# A nanobody against the autoproteolytic subunit of DNA polymerase V

A tryptophan stood out at this site, set in a short strand beside loops bearing three prolines. It belonged to our target, the autoproteolytic subunit of translesion error-prone DNA polymerase V, and the binder facing it was a 116-residue nanobody.

Target sequence: MLDSISYIGPIHSGLALSLPLAPSKVHCGFPSAAEDWLEDKLDLNQKLIKSPSSTFLFRVEGESMTGVGINDGDLLIVDRSIMPKHGKVVVAMVGGDMTVKRLNLKSNPPQLDPANPHFKSITEEFTVWGVVTSSITEL

Starting nanobody: QVQLQESGGGLVQPGGSLRLSCAASGDISRILLTGWYRQSPGKQRELVATIDFEGNANHVYSVKGRFTISRENAKNAWYLQMNSLKPEDTGVYYCHAFLAYGRNSWGQGTQVTVSS

Predicted complex (target, then binder):
């Protein structure tokens, strides 16, 4: 089964939402003292979205990239303003279909590599659509 | 758009040398990888060599040791030095640019003929 991705839409700026960031010494899922909490805050949009006007969301349908932590059902944050370089995870067009793979500009010819040994590299001609900067897995 | 122009082809005797040049113009900031392909009579176009903007080059086995791809970033140009040419190297040579976004760019081709 070929894997695929589904386009969801662009990202738009919304209201800022700063949430507490738990300290790194937390064990067994509980944050430490509230004072440590309140000194660190994070807005996920500001953290994850550098260029909102060039950033888009996709849904993963498949398992070709599980080796880099991209799982079936995940959301992908994809930025079209980033120059794709060798080794980046990209959304690419192959024969009119979109897929997520690792860009390999060192092979002859260039190819798209999975991060799962059960899948084969794509050696057909392709174009890069955007660079994946994050994936989000709901547990 | 990226436009590519080849030069340097011609007729050469076996064992001779040629140097192909490719100049790029237009939206050159989109170029990720550059290279050369060739098409012999009656055959499909095949890769010869690639080079990235850092100078990392790859050559196909049939030309390794005889051909050397190089790049001159200041001129947006790349070159194929072809030594020890054989009749089997005869064909149309195309420069090629793999672009960050959009379809790849090809030159119009330059003829290389190796015969005595």
């Amino acid at each position: 089964m070929l894997d695929s991705i589904s386009y969801i839409g662009p990202i738009h700026s919304g209201l800022a939402l700063s949430l507490p960031l738990a300290p790194s010494k937390v064990h067994c899922g509980f944050p430490s003292a509230a004072e440590d909490w309140l000194e660190d805050k994070l807005d996920l949009n500001q953290k994850l979205i550098k260029s909102p006007s060039s950033t888009f969301l996709f849904r993963v349908e498949g398992e070709s990239m599980t080796g880099v932590g991209i799982n079936d059902g995940d959301l992908l944050i994809v930025d079209r303003s980033i120059m794709p370089k060798h080794g980046k995870v990209v959304v690419a067009m192959v024969g009119g279909d979109m897929t997520v793979k690792r860009l390999n500009l060192k092979s002859n010819p260039p190819q798209l590599d999975p991060a799962n040994p059960h899948f084969k590299s794509i050696t057909e001609e392709f174009t890069v659509w955007g660079v994946v900067t994050s994936s989000i897995t709901e547990l | 758009q990226v436009q590519l122009q080849e030069s340097g082809g011609g007729l050469v005797q076996p064992g001779g040398s040629l140097r192909l040049s490719c100049a790029a113009s237009g939206d050159i900031s989109r170029i990720l990888l550059t290279g050369w392909y060739r098409q012999s009579p009656g055959k499909q176009r095949e890769l010869v060599a690639t080079i990235d903007f850092e100078g990392n080059a790859n050559h196909v086995y049939s030309v390794k040791g005889r051909f050397t791809i190089s790049r001159e970033n200041a001129k947006n140009a790349w070159y194929l030095q072809m030594n020890s040419l054989k009749p089997e190297d005869t064909g149309v040579y195309y420069c090629h640019a793999f672009l960050a976004y959009g379809r790849n760019s090809w030159g119009q081709g330059t003829q290389v003929t190796v015969s005595s």

Every structure here was modelled, and every verdict on binding was a prediction drawn from those models rather than a measurement. Numbering ran sequentially along each chain, without an antibody scheme. Each variant was made from the best design so far, which we'll call the parent.

## N58V

The predicted effect of N58V, in CDR2, was negative. The binder's Asn58 had rested against target Asn108, and with valine there the nanobody could not be placed confidently. A branched hydrocarbon may have suited this polar loop poorly. Asn58 stayed.

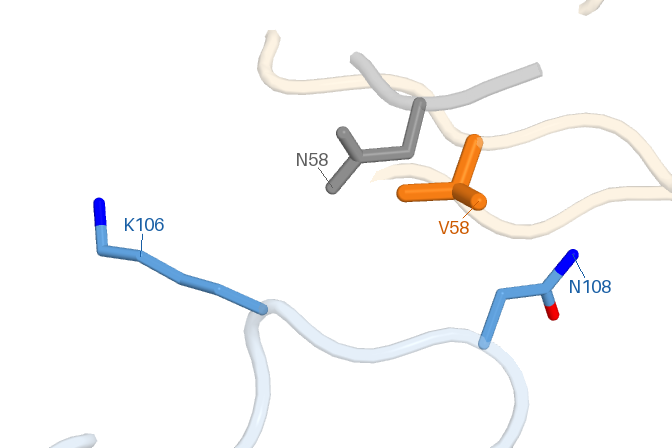
N58V near target Lys106 and Asn108, with the old side chain in gray, the new one in orange and target residues in blue. These views use one predicted model apiece and draw its polar contacts as dashes; the text goes by what most predictions agree on, which may be fewer bonds.

## F98I

In CDR3, F98I had a positive predicted effect and gave us a new parent. Phenylalanine had lain against target Leu105 and Phe126, whereas isoleucine met Pro110.

Other contacts shifted too. Binder Leu33 took over from Leu32 against target Leu105, and binder Thr50 reached target Pro110. The binder's Tyr101 lost its hydrogen bond to the target's Arg80 backbone but gained a backbone-to-backbone bond with Val128. The smaller side chain perhaps let CDR3 settle against that strand.

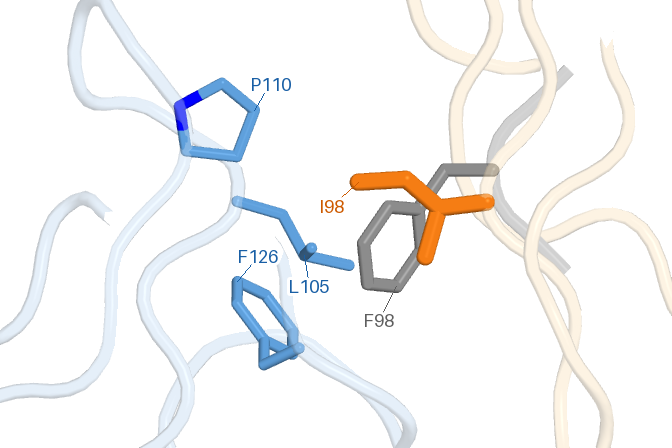
F98I with target Leu105, Pro110 and Phe126.

## Y101G

Y101G removed a CDR3 side chain, and the predicted effect was strongly negative. Tyrosine had spread across target Arg80, Ile82, Pro84, Val128, Trp129 and Gly130, and hydrogen-bonded to the Ile82 backbone. Glycine left no reliable pose, probably because it both emptied that space and loosened the loop.

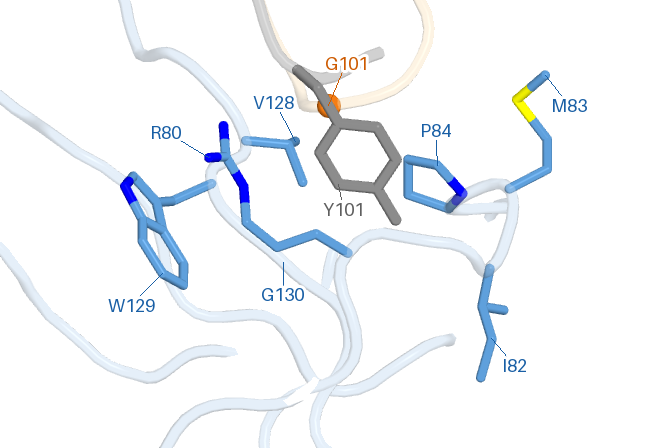
Y101G laid onto the parent's pose, among target residues including Arg80, Pro84 and Trp129.

## N58H

Back in CDR2, N58H produced a large negative predicted effect. In this parent, Asn58 hydrogen-bonded to the backbone of target Lys106; with histidine, the binding geometry became uncertain. Histidine can also form hydrogen bonds, so taken with valine, the result suggested a need for asparagine's particular shape and reach.

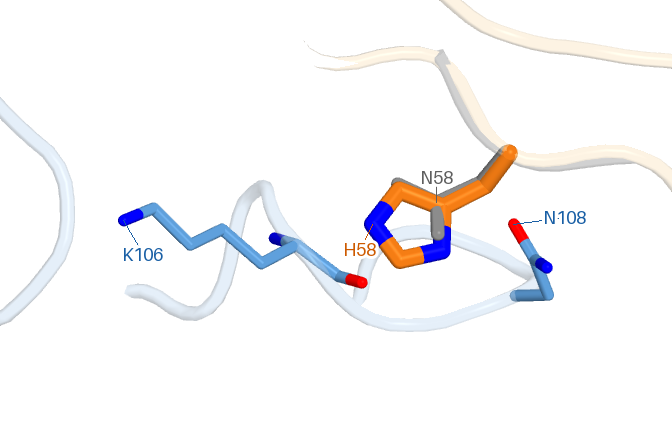
N58H overlaid on the parent's pose, beside target Lys106 and Asn108.

## L33V

Shortening a CDR1 side chain with L33V was strongly negative in the prediction. Leucine had nestled against target Leu105 and Pro110, and the variant had no dependable pose. Valine, though also hydrophobic, may have failed to span the two.

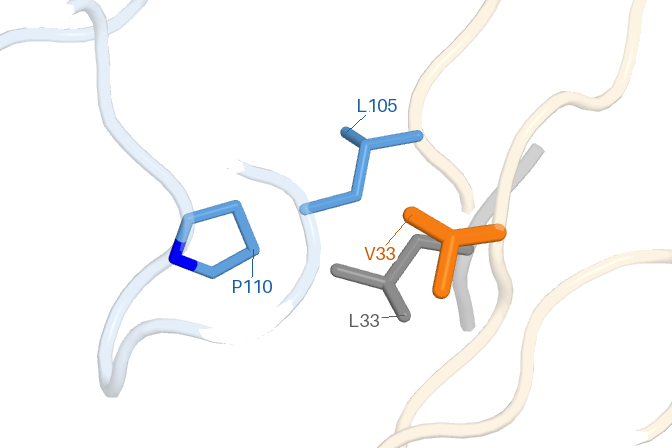
L33V facing target Leu105 and Pro110.

## N104L

For N104L, in CDR3, the predicted effect was sharply negative. Asparagine had leaned on target Glu125 and hydrogen-bonded to it. Leucine gave no confident arrangement, plausibly because it offered only hydrocarbon to a charged carboxylate.

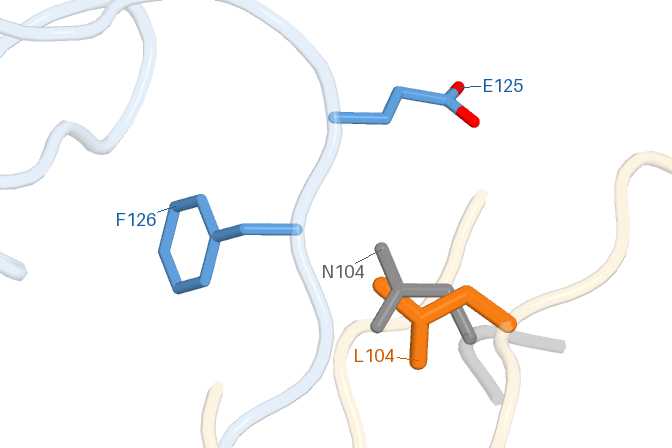
N104L beside target Glu125 and Phe126.

## N104R

At the same position, N104R had a negative predicted effect. Arginine still touched target Glu125, but without the hydrogen bond, despite its opposite charge. Binder Thr50 also left target Pro110, and binder Tyr101 lost its backbone pairing with target Val128. The longer side chain may have nudged the interface out of alignment.

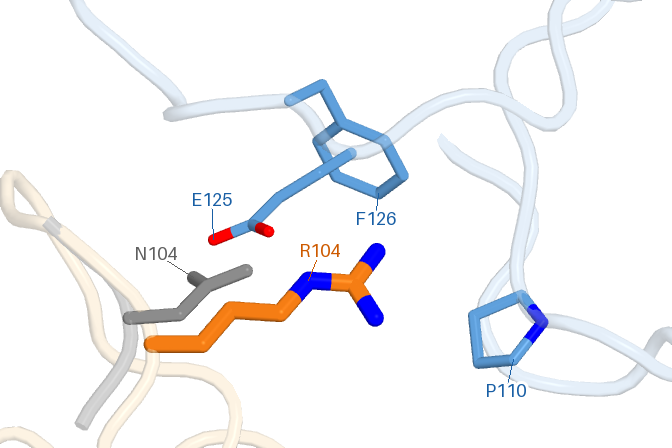
N104R with target Pro110, Glu125 and Phe126.

## R30K

R30K exchanged one positive charge for another in CDR1, with a strongly negative predicted effect. Arginine had only grazed target Met83, yet the lysine variant could not be positioned reliably. That slight contact did not explain the loss.

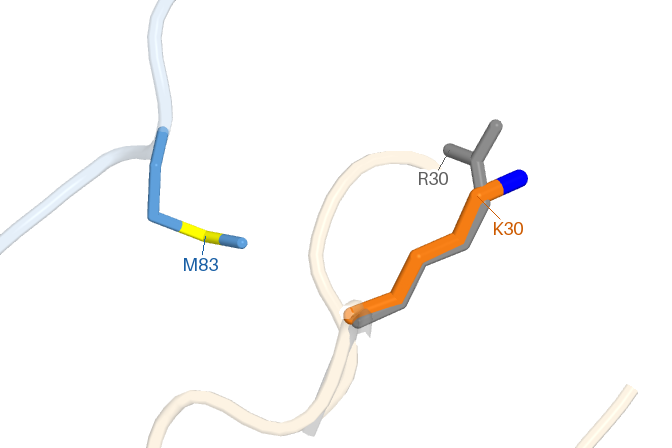
R30K near target Met83.

## L33F

With L33F, which put a ring into CDR1, the prediction turned heavily negative. Leucine's fit against target Leu105 and Pro110 gave way to an uncertain pose. Alongside valine, this suggested that leucine's shape mattered beyond its hydrophobicity. The parent still carried only F98I.

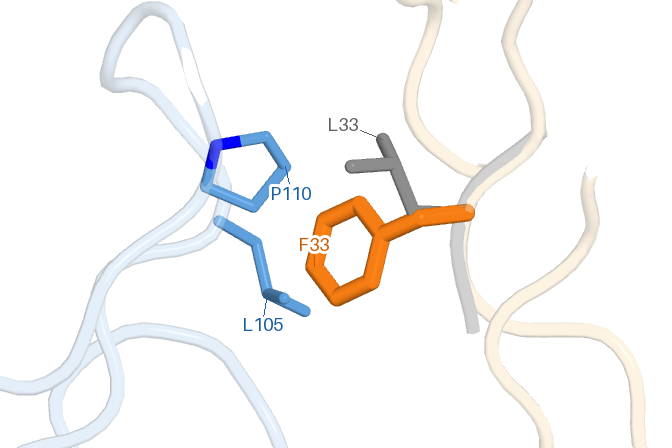
L33F laid onto the parent's pose, next to target Leu105 and Pro110.

## Y101W

Y101W enlarged the aromatic residue in CDR3, and its predicted effect was positive. Tryptophan kept target Arg80 and Pro84, added Met83, and gave up tyrosine's packing against Ile82, Val128, Trp129 and Gly130. A hydrogen bond to the target backbone moved from Ile82 to Arg80, while the backbone pairing with Val128 held.

The broader ring may have fitted that loop more snugly, enough to offset the lost hydrogen bond between binder Asn104 and target Glu125. This variant became the parent.

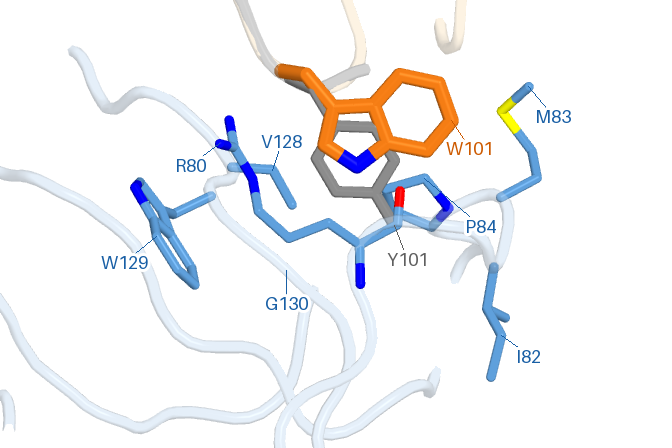
Y101W among target residues including Arg80, Met83, Pro84 and Val128.

## A100R+W101Y

Two CDR3 edits, A100R+W101Y, together had a large negative predicted effect. Ala100 and Trp101 had both sat against target Pro84, and no trustworthy pose remained. Because tyrosine had been accommodated earlier, crowding by arginine was a reasonable suspect, although that edit was never tested alone.

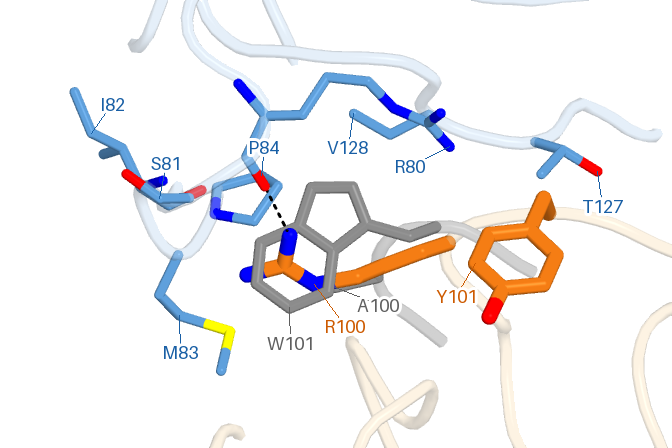
A100R+W101Y near target residues including Arg80, Met83, Pro84 and Thr127.

## L32A+N104T

L32A+N104T altered CDR1 and CDR3, and the predicted effect was strongly negative. Leu32 had covered target Met83 and Pro84, while Asn104 had lain against target Glu125. The variant's placement was uncertain. Lost hydrophobic cover, threonine's branching or both could have been responsible.

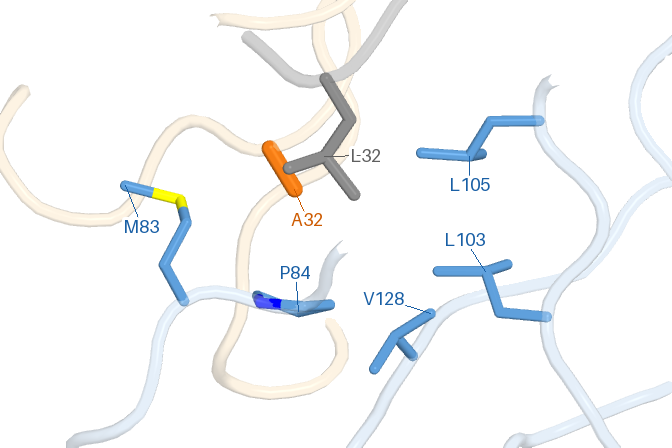
L32A with target Met83, Pro84, Leu103, Leu105 and Val128.

## G102N

The prediction for G102N, in CDR3, was neutral. Asparagine, like glycine, only brushed target Thr127 and Val128, so its amide apparently found little to do. The parent was retained.

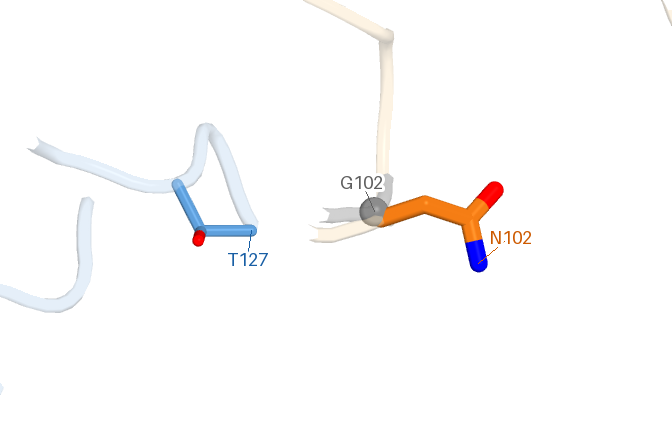
G102N beside target Thr127.

## W101Y+R103T

A negative predicted effect followed W101Y+R103T in CDR3. Tyrosine recovered its earlier packing and its bond to the target's Ile82 backbone, but lacked tryptophan's Met83 contact and backbone pairing with Val128. Threonine, like arginine, skimmed target Thr127. Binder Asn104 traded target Glu125 for a hydrogen bond to the Phe126 backbone. The result fitted the earlier preference for tryptophan, though R103T may have contributed.

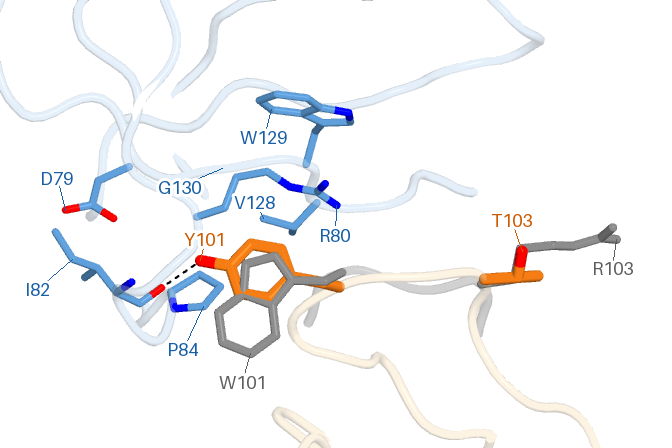
W101Y+R103T among target residues including Arg80, Ile82, Val128 and Trp129.

## G102H

G102H brought a ring into CDR3, with an essentially neutral predicted effect. Histidine made the same glancing contact with target Thr127 and Val128 as glycine, suggesting room to spare here. The parent stayed as it was.

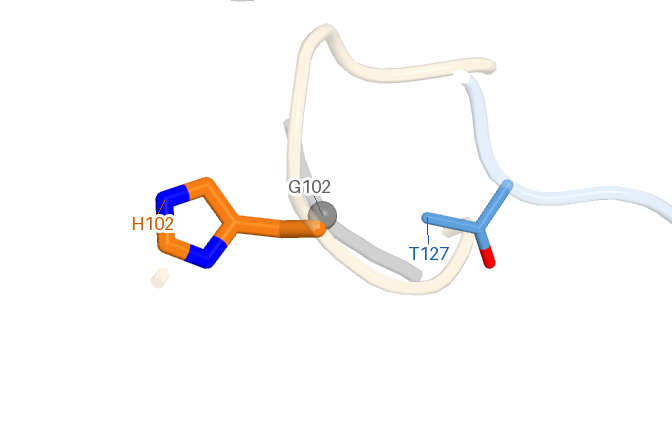
G102H next to target Thr127.

## F53S+G102S

F53S+G102S placed serines in CDR2 and CDR3. The predicted effect was positive, and both were carried forward. Position 53 had no consistent target contact before or after, and position 102 remained at the fringe of target Thr127 and Val128. The contacts did not explain the gain, and neither edit could be credited alone.

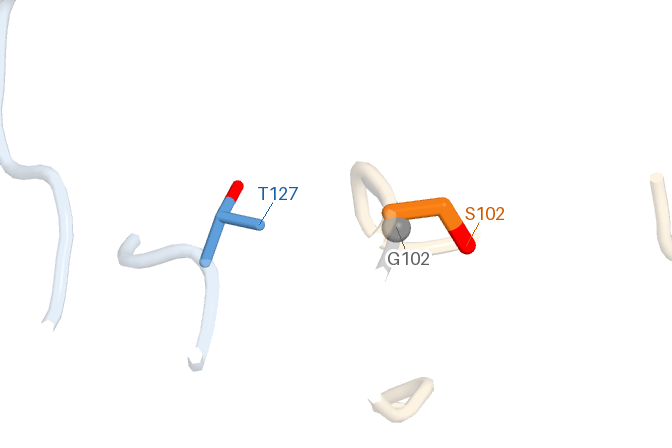
G102S near target Thr127.

## L33W+R103Q

For L33W+R103Q, in CDR1 and CDR3, the predicted effect was negative, and the parent was kept. Tryptophan retained leucine's contacts with target Leu105 and Pro110, so bulk alone seemed unlikely to explain the phenylalanine result. Glutamine, like arginine, scarcely reached target Thr127.

Binder Thr50 swapped target Pro110 for a hydrogen bond to Asn108, and binder Asn104 swapped target Glu125 for one to the Phe126 backbone. Those bonds may not have repaid the lost packing, but either edit could have caused the decline.

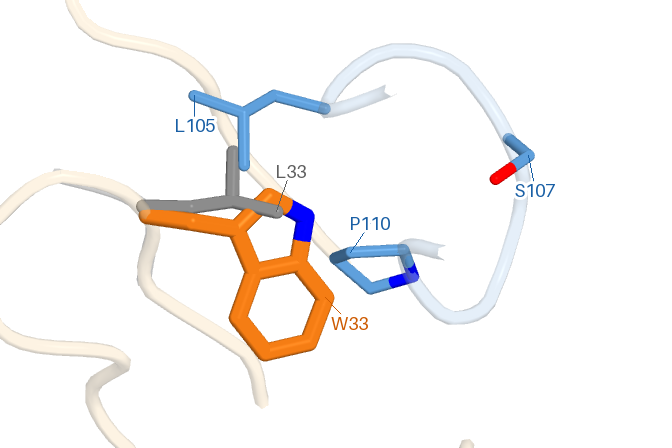
L33W with target Leu105, Ser107 and Pro110.

## F53S+F98I+Y101W+G102S

The best design overall carried these four edits. Its modelled interface was confident, and the predicted effect relative to the start was strongly positive.

Final nanobody: QVQLQESGGGLVQPGGSLRLSCAASGDISRILLTGWYRQSPGKQRELVATIDSEGNANHVYSVKGRFTISRENAKNAWYLQMNSLKPEDTGVYYCHAILAWSRNSWGQGTQVTVSS

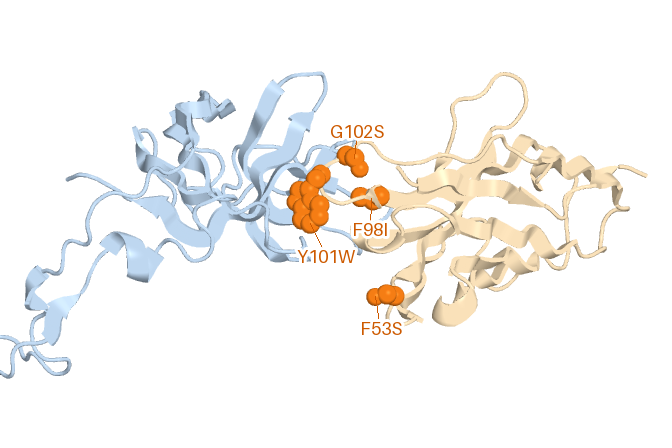
The whole final complex, with the target in pale blue, the binder in pale orange and side chains that differ from the start as orange spheres.

## What this target wanted from a binder

The predictions favored hydrophobic cover over two target loops. Around target Arg80, Met83 and Pro84, that meant a large aromatic at binder position 101, preferably tryptophan, with its backbone paired to target Val128 and with binder Leu32 and Ala100 alongside. Across target Leu105 to Pro110, it meant leucine at binder position 33 and isoleucine rather than phenylalanine at 98. Binder Leu47 and Thr50 also touched this loop but were never varied.

At the polar edges, the models preferred asparagine at binder positions 58 and 104, facing the target's Lys106 backbone and Glu125 respectively. Binder position 102 tolerated several side chains, and serine there was favored together with serine at 53.

The predictions argued against stripping the ring from position 101, replacing Leu33 or either asparagine, and exchanging Arg30 for lysine. Evidence against enlarging Ala100 or trimming Leu32 came only from paired edits. Chemical similarity offered little protection, since even conservative edits could carry a large predicted cost.